An arginine on one of the target's helices stands amid this binding site, offering both a positive tip and a long hydrocarbon stem. The target is a bacterial PAS domain-containing protein, and the binder is a 73-residue minibinder.

Target sequence: MPALPDDLPSRVLGGSPDAILICDPKGTVRYWNAAAERVFGFSATEALGASMDLIIPERLRVRHWTGWEATLRTGVTRYGEGQMLAVPALHKDGRQISIEFSIQLLKGAGGQIEWVVAVLRDVTERYGREKLLRTRLKALEAQAALQAGARPEEAGKEAEQPPSTSARE

Starting binder: SLSPDDQEDDDQDMDYQARQAINIARENPNLSKDDLFFLLRMLKDIKRDAPDAEEAQEAAEEAERLLRAQLAQ

Structure prediction before any mutation:
């Protein structure tokens, strides 16, 4: 059975339609594929050697690095195999985008985490639509509760038996 | 000050981080006391910063329950 070409892994990472970035344990960017350039607007030249701060809204940086430390202390992340939550990120032009991502932790020869690999997608449009729909649902629920305000017991029953929702396109 | 959209996005980020703490507690039944206190402080901050985010509150409370159970041993 022929061995895989030596450059096949790099071609897979570089050609991936999903953004892929790799950081060292300090959160310094060491890899940034073409999809990451498209998602965030920073070229690989701009991103390599930079802190992950470049894509993190300033208001969220403390919390990000706290969570980063928690992950490195324990070696645990399992978010890549389940339902992803959209989190805020920054584009180079300063606008906020929403991303979903998974993390893989790679250990070096000494057994400590050496690389943090993120695979991610820009979900700004989908998440924006979901927020709009959620806002409309909350408004409808508030209106229903107001209309049932003379009968609070009925409003409680409706809240306890949410309707079966079927998404229709 | 934050817009309503910024708060909702930040609440989602805190929900994400609280759920990671649940995973950490479940996968690591023998965390050191230093790690336990670090995680409990993080969760206290999440609960303070996301007061109206029911999902993040619930996740943070579950993570705290798991971590405090380890601390009592």
């Amino acid at each position: 059975m022929p061995a895989l070409p030596d450059d096949l892994p790099s071609r897979v990472l570089g050609g991936s339609p999903d953004a892929i970035l790799i950081c060292d344990p300090k959160g310094t960017v060491r890899y940034w594929n073409a999809a990451a350039e498209r998602v965030f607007g920073f070229s690989a030249t701009e991103a390599l050697g930079a802190s992950m701060d470049l894509i993190i809204p300033e208001r969220l940086r403390v919390r990000h690095w706290t969570g980063w430390e928690a992950t490195l202390r324990t070696g645990v992340t399992r978010y890549g195999e389940g339902q992803m939550l959209a989190v805020p990120a920054l584009h180079k032009d300063g606008r906020q985008i929403s991303i979903e991502f998974s993390i893989q932790l790679l250990k070096g020869a000494g057994g400590q985490i050496e690389w943090v690999v993120a695979v991610l997608r820009d979900v700004t449009e989908r998440y924006g639509r979901e927020k709009l729909l959620r806002t409309r649902l909350k408004a409808l629920e508030a209106q229903a509760a107001l209309q049932a305000g003379a009968r609070p017991e009925e409003a409680g029953k409706e809240a306890e038996q949410p309707p079966s929702t079927s998404a229709r396109e | 000050s934050l817009s309503p959209d910024d708060q909702e996005d930040d609440d989602q980020d805190m929900d994400y981080q609280a759920r990671q703490a649940i995973n950490i507690a479940r996968e690591n039944p023998n965390l050191s006391k230093d790690d336990l206190f670090f995680l409990l402080r993080m969760l206290k901050d999440i609960k303070r910063d996301a007061p109206d985010a029911e999902e993040a509150q619930e996740a943070a409370e579950e993570a705290e329950r798991l971590l405090r159970a380890q601390l009592a041993q």

Every structure and binding effect here is computed rather than measured. That arginine is the target's Arg63, and the binder's first two helices both reach it. Each trial is compared with the incumbent, the best design so far.

Problem: After L2H, how well does this binder bind?

Solution: Far less well, the prediction says. The binder's Leu2 sits in a loop and only grazes the target's Arg59. With histidine there, the binder cannot be placed reliably, a setback that so faint a contact does not explain. Leu2 stays.

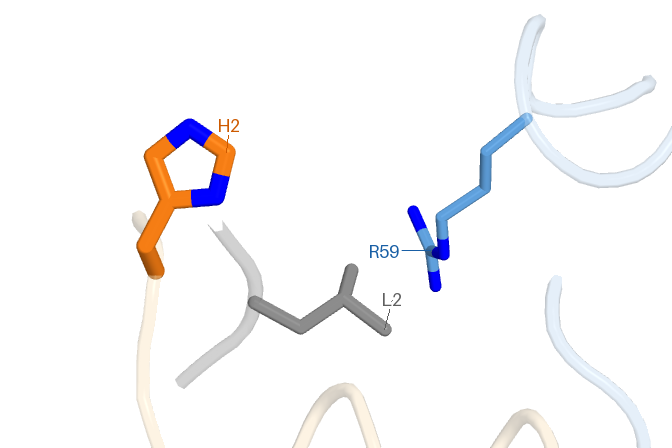
L2H laid onto the earlier pose near Arg59, with the old side chain gray, the new one orange and target residues blue. The close-ups each come from a single predicted structure, whose polar contacts are dashed; some don't hold up in repeat predictions, and the text doesn't count them.

Problem: Quick sanity check on Y16M: gain, loss, or wash?

Solution: A large predicted loss. Tyr16, on the binder's first helix, rests against the target's hydrophobic Leu85, Val87 and Phe101. The methionine variant has no dependable pose, so this design may need the rigid ring to seat itself. The incumbent holds.

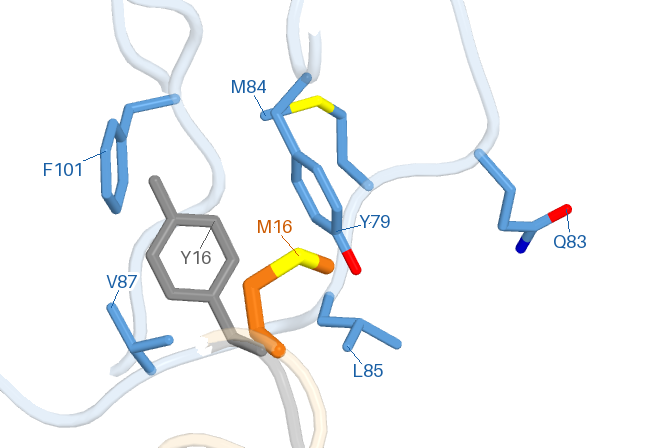
Y16M laid onto the earlier pose, with the target's Tyr79, Leu85, Val87 and Phe101.

Problem: How would you characterise the effect of D9E+Y16L on binding?

Solution: Unfavourable: predicted binding suffers badly, and both replacements are dropped. The binder's Asp9, on the first helix, hydrogen-bonds to the target's Gln96 and Tyr127 and forms a salt bridge with Lys131. Lengthening it while removing the ring at position 16 leaves the pose uncertain, and either change could be responsible.

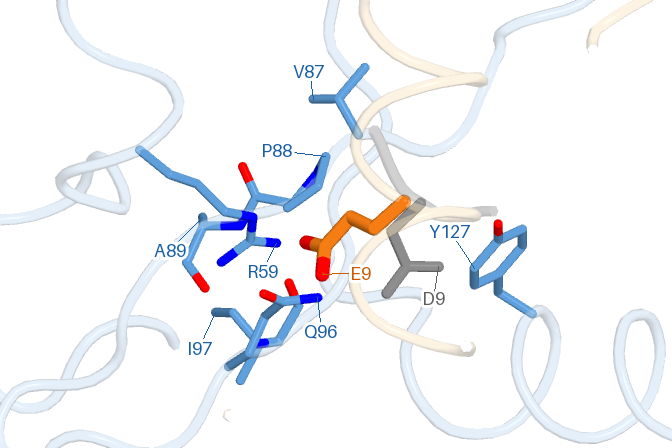
D9E laid onto the earlier pose, with the target's Pro88, Gln96 and Tyr127.

Problem: How well does the binder bind after D15L?

Solution: It is predicted to bind much less well. Asp15, on the first helix, lies against the target's Leu85. Leucine might seem a natural partner there, yet no trustworthy pose emerges, and the contacts do not say why. The starting design remains the incumbent.

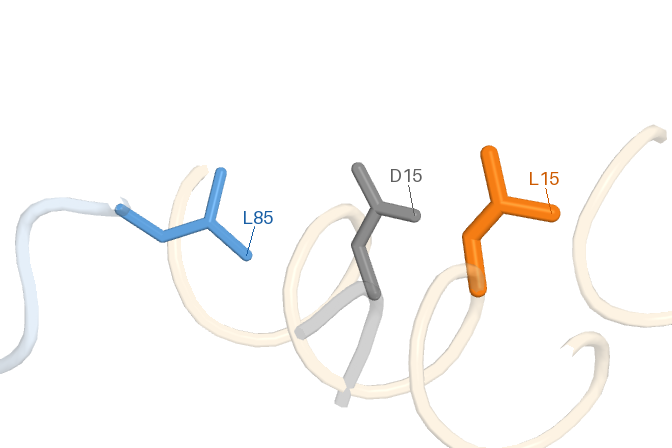
D15L beside the target's Leu85.

Problem: Is D6E+Q20G a gain, a loss, or a wash?

Solution: A predicted gain, and both first-helix replacements carry forward. The binder's Asp6 touches the target's Arg59, and the longer Glu6 adds a salt bridge to it. Gly20 gives up glutamine's hydrogen bond to the target's Thr77 and merely brushes Arg78. Elsewhere, the binder's Asp13 pairs with the target's Arg63, while binder Asp15 leaves target Leu85. Better reach or reduced bulk may help, but neither replacement is tested alone.

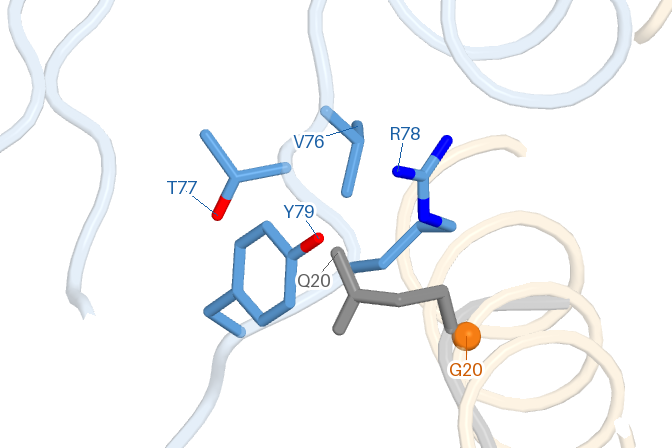
Q20G with the target's Val76, Thr77, Arg78 and Tyr79.

Problem: What does Q12I+D34Q do to binding?

Solution: It is unfavourable: modelled binding suffers, and the incumbent stays. On the first helix, Ile12 keeps contact with the target's Tyr127 and adds Leu85, but cannot make glutamine's hydrogen bond to the Ala86 backbone. Position 34, on the second helix, skims the target's Arg73 either way. The cost could lie in the lost bond or the lost negative charge.

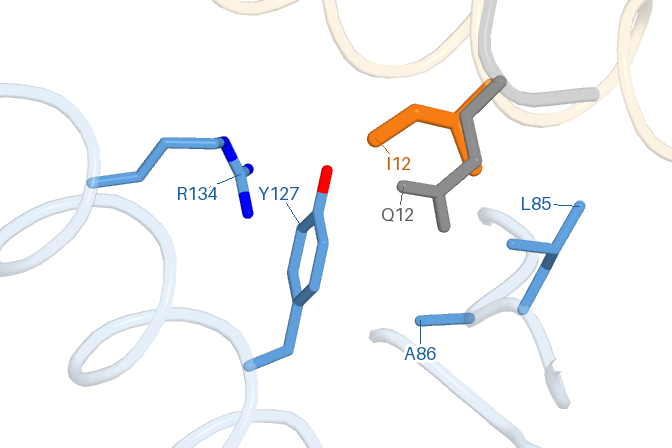
Q12I with the target's Leu85, Ala86, Tyr127 and Arg134.

Problem: After D13L, how well does this binder bind?

Solution: Better than before, by prediction, so Leu13 joins the incumbent. On the first helix, aspartate's salt bridge to the target's Arg63 gives way to leucine nestling against Leu60, Arg63 and Val87. Covering this greasy surface plausibly outweighs the charge pair. The binder's Arg19 and Asn23 also gain hydrogen bonds to the target's Gln83 and Arg78 backbone, respectively, although binder Arg48 now lies near the like-charged Arg63.

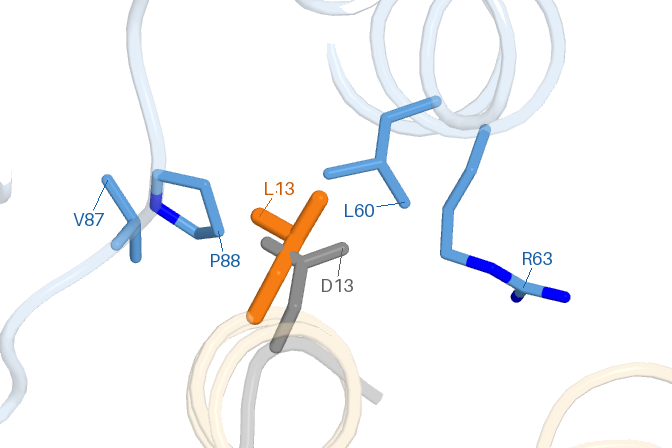
D13L with the target's Leu60, Arg63, Val87 and Pro88.

Problem: Quick check on Y16M in this incumbent: gain, loss, or wash?

Solution: A computed gain, and Met16 is kept. The binder's Tyr16 now meets the target's Tyr79, Leu85 and Phe101. Methionine retains these and adds Val87, though binder Arg19 loses its bond to target Gln83. The same replacement fares badly in the starting design, so the intervening changes may seat the helix in a way that suits a flexible chain. A replacement's effect depends on its background.

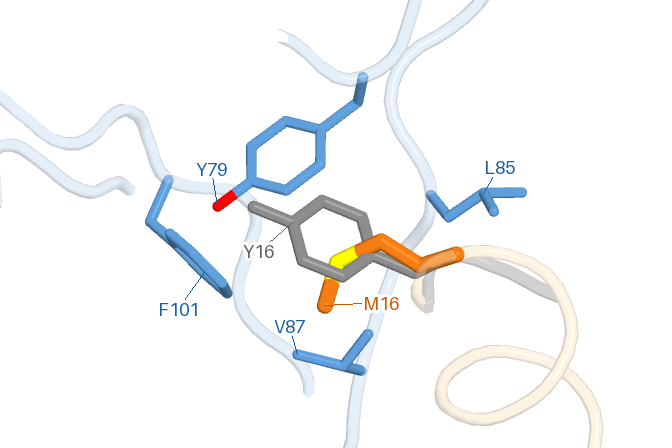
Y16M with the target's Tyr79, Leu85, Val87 and Phe101.

Problem: How would you characterise Q12N?

Solution: Neutral: predicted binding is essentially unaltered, and Gln12 stays. Glutamine leans on the target's Tyr127, whereas the shorter asparagine hydrogen-bonds to it and to the Ala86 backbone. The binder's Glu27 loses its salt bridge to the target's Arg78, perhaps cancelling any benefit.

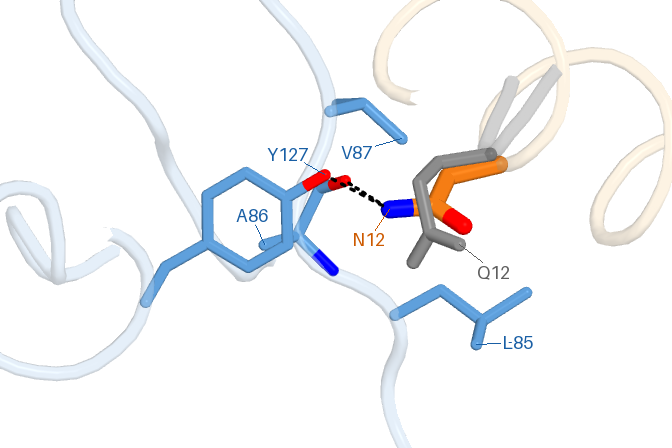
Q12N with the target's Leu85, Ala86, Val87 and Tyr127.

Problem: How well does the binder bind with D9S+R19V?

Solution: About as well as before, as modelled, and neither replacement is kept. Ser9 retains the hydrogen bond to the target's Gln96 and touches Pro88, but gives up Tyr127 and Lys131. Further along the first helix, Val19 settles against the target's Tyr79, which arginine hardly reaches. One change may offset the other.

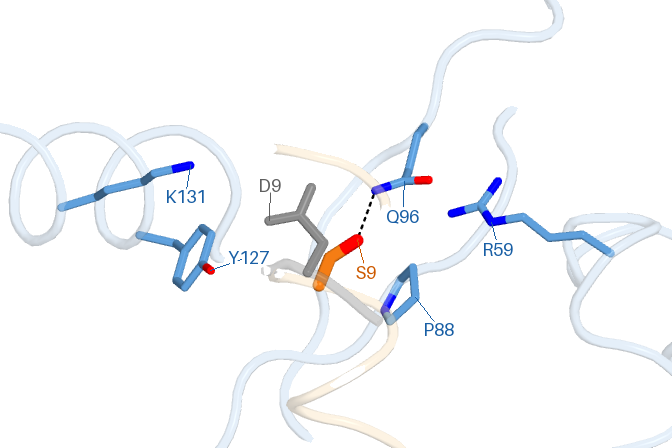
D9S with the target's Pro88, Gln96, Tyr127 and Lys131.

Problem: Gain, loss, or wash for M16E+F38M?

Solution: A large predicted loss, so the incumbent stands. Glu16 keeps only the target's Leu85, losing Tyr79, Val87 and Phe101. On the second helix, Met38 retains phenylalanine's contacts with the target's Glu69, Ala70 and Arg73 but loses Thr66. A charge on a hydrophobic patch is a likely culprit, though the pair cannot be separated.

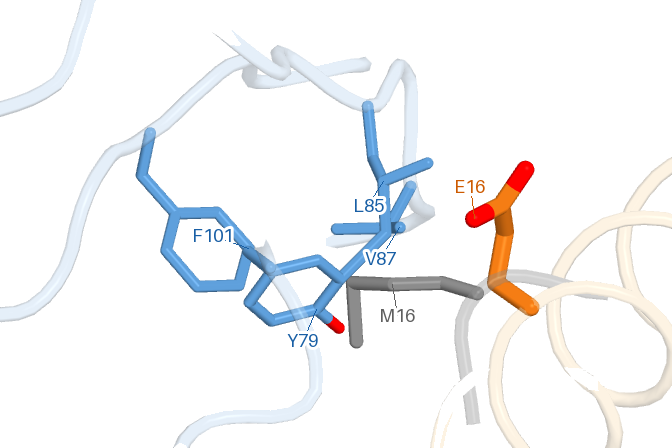
M16E with the target's Tyr79, Leu85, Val87 and Phe101.

Problem: What effect does L13F have on binding?

Solution: A neutral one: computed binding hardly moves, and Leu13 stays. The ring keeps leucine's partners and also reaches the target's His64 and Pro88. However, the binder's Asn23 and Glu27 lose their polar links to the target's Arg78, which may balance the extra packing.

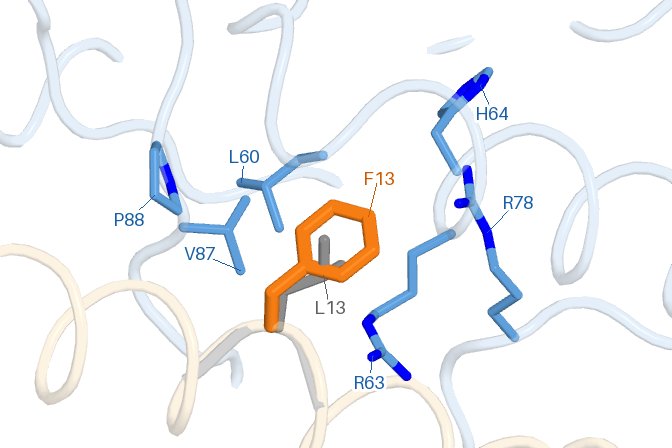
L13F with the target's Leu60, Arg63, His64, Val87 and Pro88.

Problem: After D10W, how well does this binder bind?

Solution: Far less well, according to the prediction, so Asp10 remains. This first-helix aspartate lies against the target's Arg59 and Leu60, forming a salt bridge with the arginine. Tryptophan touches Leu60 and Arg63 instead, and the bridge from binder Asp9 to target Lys131 also goes. Lost charge and added bulk may both contribute.

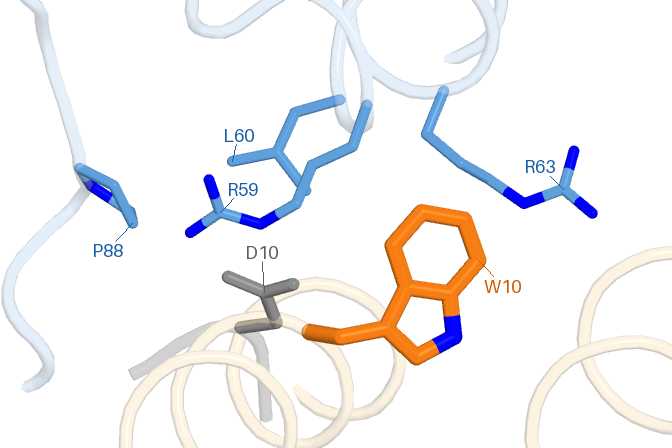
D10W with the target's Arg59, Leu60, Arg63 and Pro88.

Problem: Quick sanity check on N23A: gain, loss, or wash?

Solution: A predicted wash, leaving the incumbent in place. Asn23, on the first helix, hydrogen-bonds to the backbone of the target's Arg78, while alanine only grazes Val76 and Arg78. The salt bridge from binder Glu27 disappears too, suggesting that these links contribute little.

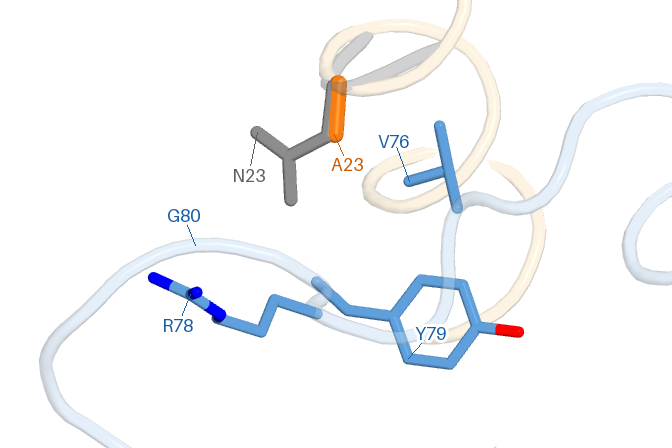
N23A with the target's Val76, Arg78, Tyr79 and Gly80.

Problem: How would you characterise the effect of L13V?

Solution: Neutral: expected binding is about the same, and leucine is retained. The smaller valine still meets the target's Leu60, Arg63 and Val87, so hydrophobic character seems to matter more here than size.

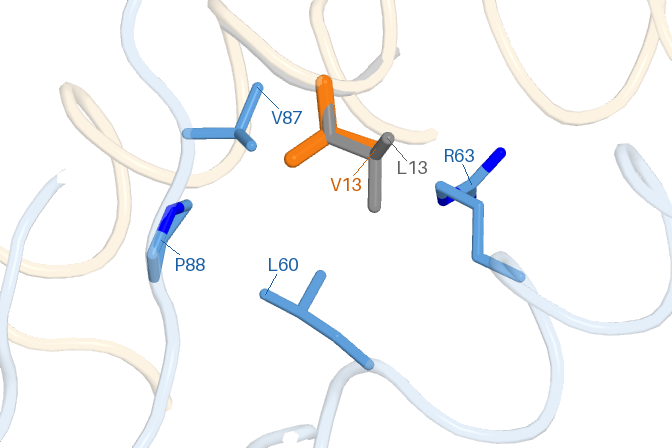
L13V with the target's Leu60, Arg63, Val87 and Pro88.

The best design overall carries D6E+D13L+Y16M+Q20G. It is predicted to bind far better than the start, with a confidently modelled interface.

Final binder: SLSPDEQEDDDQLMDMQARGAINIARENPNLSKDDLFFLLRMLKDIKRDAPDAEEAQEAAEEAERLLRAQLAQ

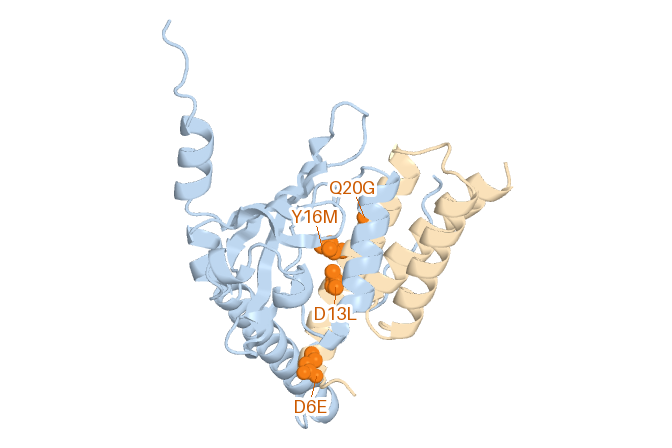
The final complex, with the target pale blue, the binder pale orange and side chains that differ from the start as orange spheres.

What, then, does this target want? The predictions favour a first helix with a hydrophobic middle. Binder position 13 takes leucine, valine or phenylalanine against the target's Leu60, Arg63 and Val87. Position 16 covers the patch around the target's Leu85 and Phe101, with methionine preferred to tyrosine only in the improved background. Acidic residues early in that helix face the target's Arg59, Lys131 and Arg134, and binder Glu6 and Gly20 are favoured as a pair. On the second helix, Phe38 lies across the target's helix near Ala70, while binder Asp35 and Asp49 pair with target arginines.

The predictions argue against tryptophan in place of the binder's Asp10 and, less certainly, against a charge at position 16 or a nonpolar residue at 12. In the starting background, they also disfavour histidine at 2 and leucine at 15.